Researcher: The target is shikimate kinase from Vibrio: MANRTLIFGNIGAGKSALAIKVSSITGQKHIELDELAWHDEQHSIAEKMQFLSSELQHLNTSGNWVAEGVFGQSLSKLMVKTTQVIFLDMPLLVCLNQLDKRYRNKLHVSDLERQKLWARSYYQRETANSYAYHNELFDRFSGHKIRISDAKSLKEFCTKLDRTKNAHNLTLID

The starting design is a 76-residue minibinder: SRELIMEILGEAWSLIETLEGVDTLSAERAERMMADIDFIISILDGIDSETAEKLKQFLKALKKVAEEKKDASESS

Co-folded model of the target and the binder:
Amino acid sequence: MANRTLIFGNIGAGKSALAIKVSSITGQKHIELDELAWHDEQHSIAEKMQFLSSELQHLNTSGNWVAEGVFGQSLSKLMVKTTQVIFLDMPLLVCLNQLDKRYRNKLHVSDLERQKLWARSYYQRETANSYAYHNELFDRFSGHKIRISDAKSLKEFCTKLDRTKNAHNLTLID
Amino acid sequence: SRELIMEILGEAWSLIETLEGVDTLSAERAERMMADIDFIISILDGIDSETAEKLKQFLKALKKVAEEKKDASESS
């Protein structure tokens, strides 16, 4: 059965790293939604979003993919093609520390502080890339869903995923 | 910084869809939306990029639309 996974959560939560890990273990094609939307920097905002929407309509409903990125209300449109969601609901301090580690010496201090401010506001906003919206979307999803809320649970998820792949390999021996 | 810009692009698109989908907004919803837009603009003010400038102009226009769609029945 095809597995179509969508990963969402706060900036700095580790969505891309998790998508890479899932893709590496399961063979699902990693889809970077922000790279897809950023295809042409000269596009207007509307053109970027229309392009992303068109590409999302063309996603193979029989294919195996894992998608991540920040795309507002397009999450609900993508959900009809999705078989599994992962809400990477990591603590704020974890998100802030990961932004520090990822961007230290790569961004000006003011740019990094701006990213951290956006991460903090996740819990106060009621917009399409907010805790409130992501939590509502997760609660409404009727398929297979997983909330990951700390580093221990994330590690356990990855270990379980590895064991499932290994179990498939071992059944071929028997 | 690309990830932050993408977050904000998603917010802008969501605002367009919301505003195009309604004729009027309750005063509470309009004020909350305008406050969210002001916050996003303040985040963009510190970003030196052509995309950030285009986003600010776009968001200012959306704020005006939200104000125009604010339910007049509350003021009468």

How does it sit?

Modeller: All structures and binding effects here are computed, with no experimental test. The binder's first helix lies across target W38 and W118, with binder E11 hydrogen-bonding to the target loop at T127 to N129. Helix 2 covers target L117 and W118, and helix 3 rests against target W38 and I45.

Researcher: What does E3F, in helix 1, do in the opening round?

Modeller: Predicted binding is essentially unchanged, so E3 stays. Phenylalanine keeps the contact with target I11 but gives up the salt bridge to target R102. A new hydrogen bond from binder D36 to the backbone of target E126 may compensate.

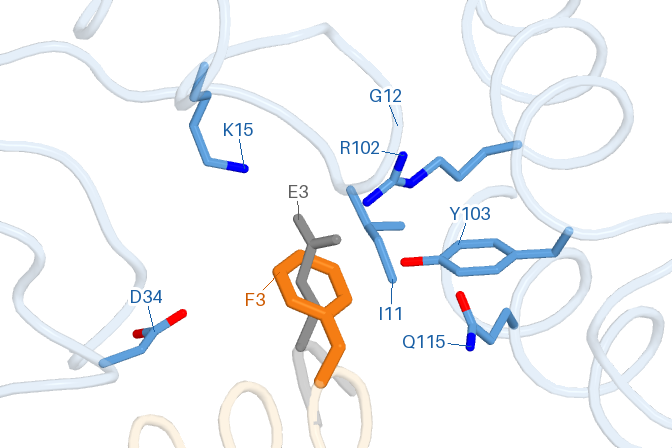
E3F, with the old side chain gray, the new one orange, and target residues including I11 and R102 blue. In every panel, a dashed line is a polar contact in that particular model; some don't hold up in repeat predictions, and the text doesn't count them.

Researcher: And S1H, at the binder's N-terminus?

Modeller: That is a predicted loss. Serine only grazes the target, whereas histidine rests against target D111. Binder F58 also loses contact with target I45, which may contribute.

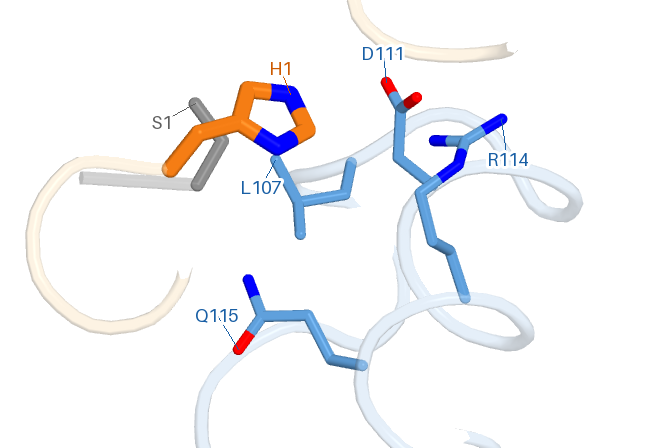
S1H beside target L107, D111 and Q115.

Researcher: What about E11L with R32L, in helices 1 and 2?

Modeller: The predicted loss is large. L11 touches target W118, T127 and A128, but its side chain cannot make glutamate's hydrogen bonds to the loop. L32 loses the salt bridge to target E126. This loop probably prefers polar partners, though neither substitution is tested alone.

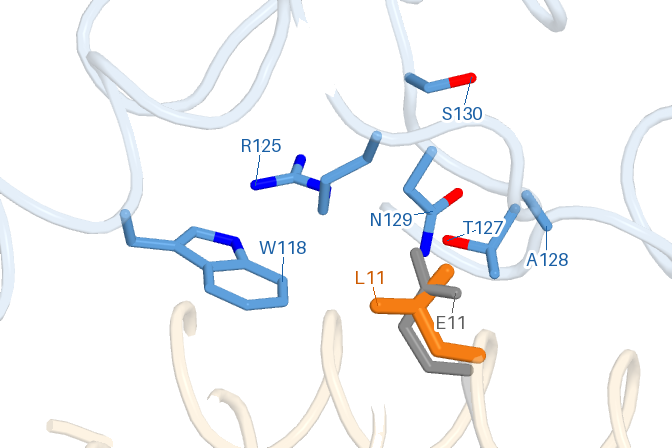
E11L beside target W118, T127, A128 and N129.

Researcher: How does E11S fare with I47W, in the loop after helix 2?

Modeller: The pair gives a predicted loss. Serine hydrogen-bonds to target T127 and A128 but no longer reaches target W118 or N129, suggesting that length matters. Tryptophan lies against target R114, as isoleucine does.

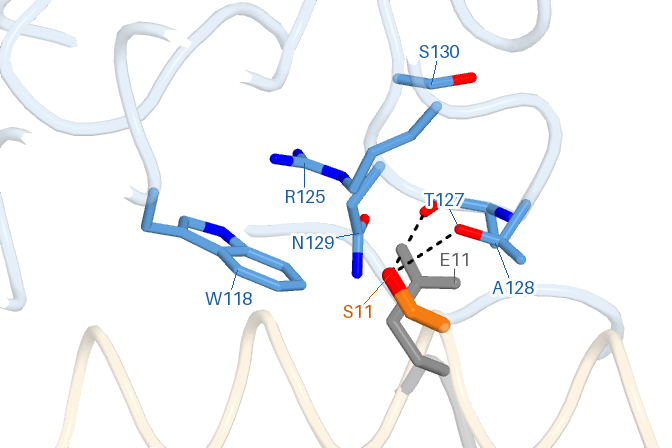
E11S near target T127, A128 and N129.

Researcher: And S1L with L55F, in helix 3?

Modeller: Again a predicted loss, which the contacts do not explain. Binder position 1 still only skims the target, and either side chain at 55 meets target I45. The starting design remains the best so far.

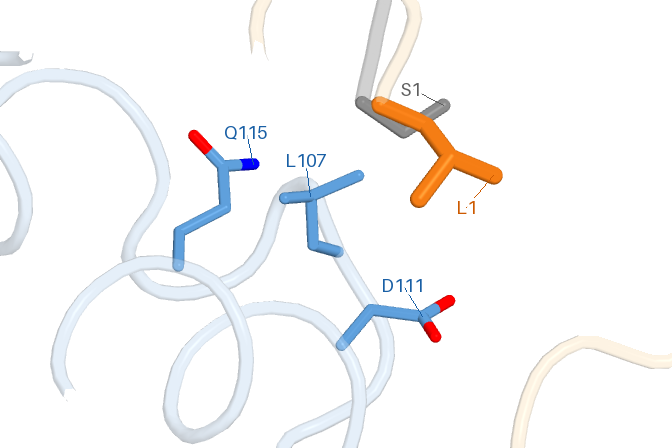
S1L near target L107, D111 and Q115.

Researcher: What happens with K54Q, in helix 3?

Modeller: It brings a predicted gain and is carried forward. Lysine hardly reaches target I45, while glutamine sits against it and hydrogen-bonds to its backbone. A neutral amide seems to suit the start of that target helix. Binder E3 also gains a salt bridge to target K15, though it nears the like-charged target D34.

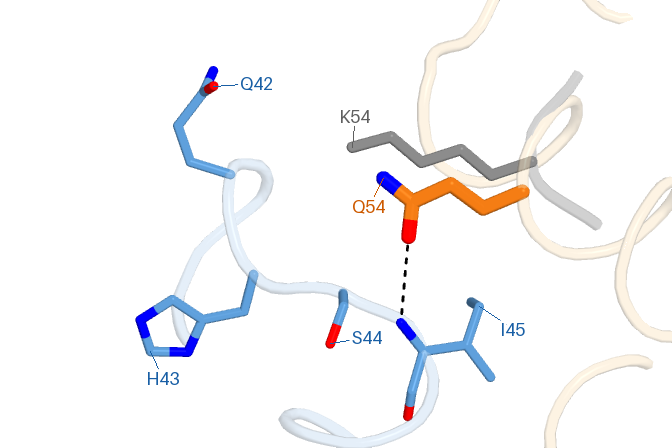
K54Q beside target S44 and I45.

Researcher: On that design, what do F39H and T51M do, in helices 2 and 3?

Modeller: They produce a predicted loss. Histidine hydrogen-bonds to target S121 but gives up phenylalanine's packing against target L117, W118 and R125. Methionine keeps target W38 and adds target I45 and K48. The lost hydrophobic cover at 39 may outweigh those additions.

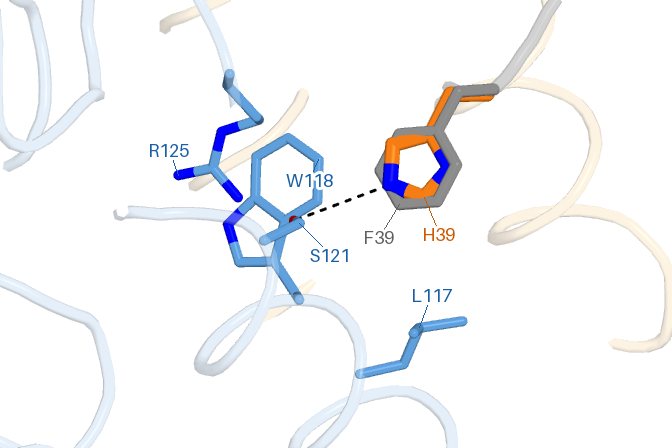
F39H beside target L117, W118, S121 and R125.

Researcher: How about R2K with I40E, in helices 1 and 2?

Modeller: A predicted gain makes this the best design so far. Lysine retains the salt bridge to target E35 and the contact with target W38, and glutamate meets target W118 as isoleucine does, so the cause is unclear. Elsewhere, binder L4 gains target I11 and Q115, and binder W13 gains target L56, while binder Q54 loses its hydrogen bond.

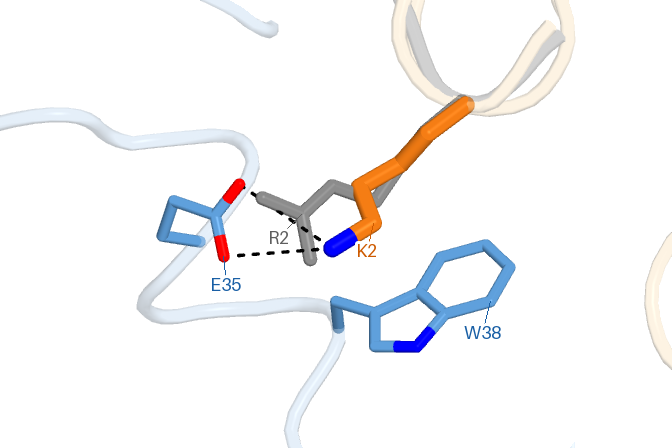
R2K beside target E35 and W38.

Researcher: What follows from K2R and W13M, both in helix 1?

Modeller: The prediction holds level, and neither is kept. Arginine makes the same contacts as lysine. Methionine retains target M49 and L52 but lacks tryptophan's reach to target S53, L56 and S74. Binder Q54 regains its hydrogen bond, possibly offsetting that.

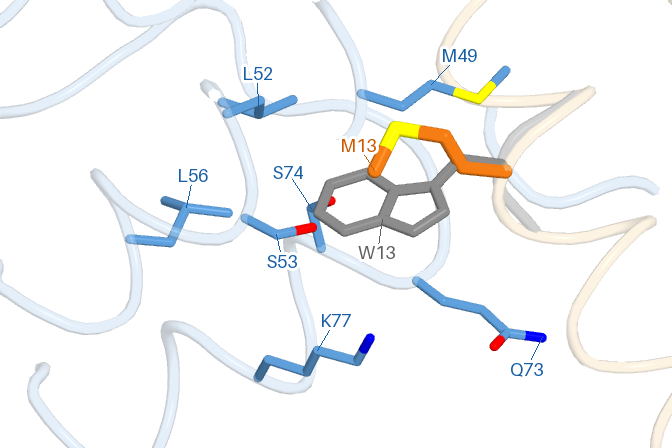
W13M among target M49, L52, S53 and L56.

Researcher: And M6I, in helix 1, with F39S?

Modeller: This round is a predicted loss. Isoleucine stays on target D34 and W38, trading target V70 for E35 and F71. Serine has no lasting target contact, and binder E3 loses its salt bridges. Both replacements of F39 give up target L117 and W118, suggesting that the phenyl ring matters, although neither comes alone.

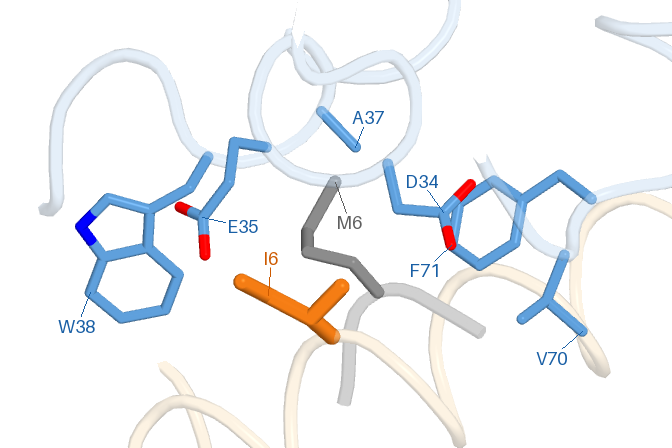
M6I among target D34, W38, V70 and F71.

Researcher: What about E3K with E50M, in helix 3?

Modeller: There is no clear predicted change, so both are dropped. Reversing the charge at 3 swaps salt bridges with target K15 and R102 for one with target D34, so this mixed patch apparently accepts either sign. Binder M50 hydrogen-bonds to target E41 through its own backbone.

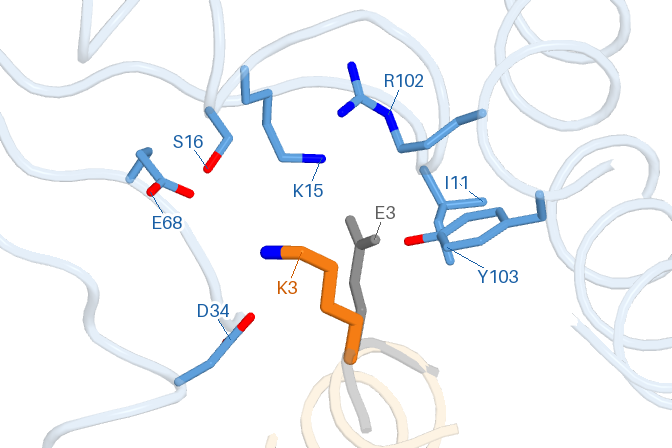
E3K among target K15, D34 and R102.

Researcher: And K2M with L9F, both in helix 1?

Modeller: Predicted binding stays about even, and neither is adopted. Methionine keeps target W38 but cannot form the salt bridge to target E35. The larger phenylalanine adds target A37, W38 and F71 to leucine's contacts. The effects may cancel.

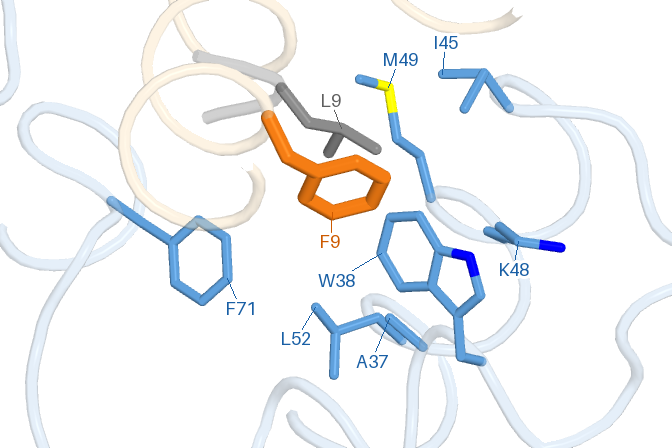
L9F among target A37, W38, M49 and F71.

Researcher: What do E7D and L15F do, in the same helix?

Modeller: Together they yield a predicted gain, and both are kept. The shorter aspartate loses the salt bridge to target K15, retains the hydrogen bond to target W118, and bonds to target N129 through its side chain instead of its backbone. Phenylalanine reaches target T127, where leucine has no stable contact. Either could improve the fit against that loop.

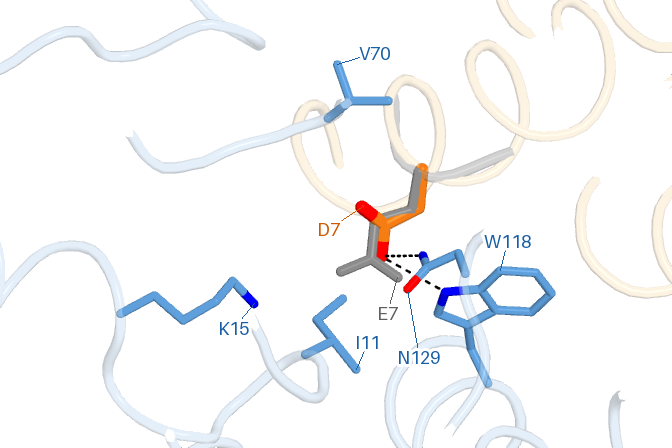
E7D near target K15, W118 and N129.

Researcher: How do E11M and E17Q fare, also in helix 1?

Modeller: They come out as a predicted loss. Methionine preserves the packing but not the hydrogen bonds to target T127 and N129, while glutamine settles against target Q73 and binder T18 loses its bond there. As in earlier rounds, glutamate's combination of reach and polarity at 11 appears important.

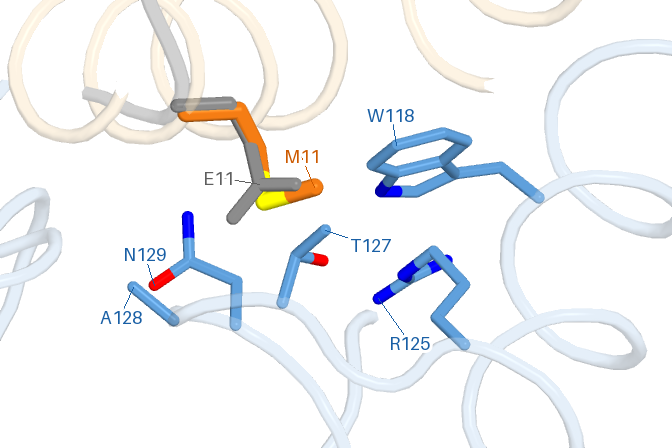
E11M beside target W118, T127 and N129.

Researcher: And L4M with F58M, in helices 1 and 3?

Modeller: The prediction is much the same, leaving the best design so far in place. M4 still contacts target R114, Q115 and W118, and M58 still contacts target I45 and M49. Both sites seem to tolerate another hydrophobic side chain.

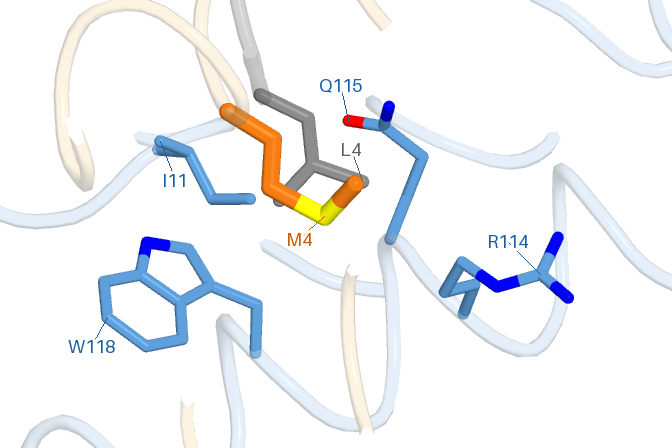
L4M beside target R114, Q115 and W118.

Researcher: Which design is best overall?

Modeller: The one carrying R2K, E7D, L15F, I40E and K54Q, with a confidently modelled interface and a large predicted gain over the start: SKELIMDILGEAWSFIETLEGVDTLSAERAERMMADIDFEISILDGIDSETAEQLKQFLKALKKVAEEKKDASESS

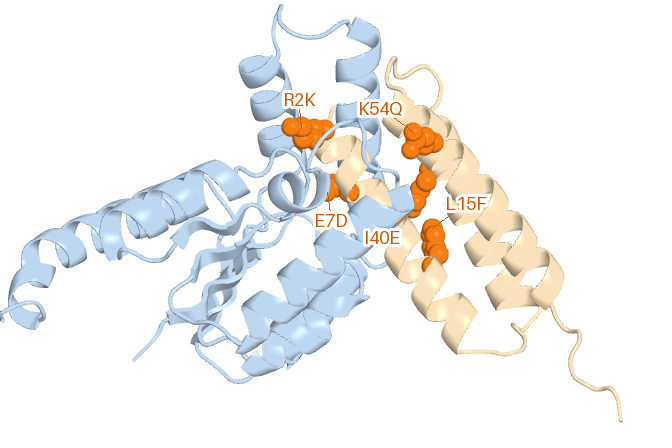
The final complex, with the target pale blue, the binder pale orange, and side chains that differ from the start as orange spheres.

Researcher: What does this target want from a binder?

Modeller: The predictions favor hydrophobic side chains at binder 4, 8 and 39 around target W118, at 5 and 6 on target W38, and at 9, 13, 55 and 58 along target I45 and M49. They favor glutamate at binder 11 for hydrogen bonds to the target's T127 loop, with D7 and F15 as a pair alongside it and R32 facing target E126. Glutamine at binder 54 is the only gain traced to a single substitution, while K2 and E40 are favored together, and position 3 is permissive. The predictions argue against shortening binder E11 or making it nonpolar, against polar replacements for F39, and against bulk at position 1, though most of that evidence comes from paired substitutions.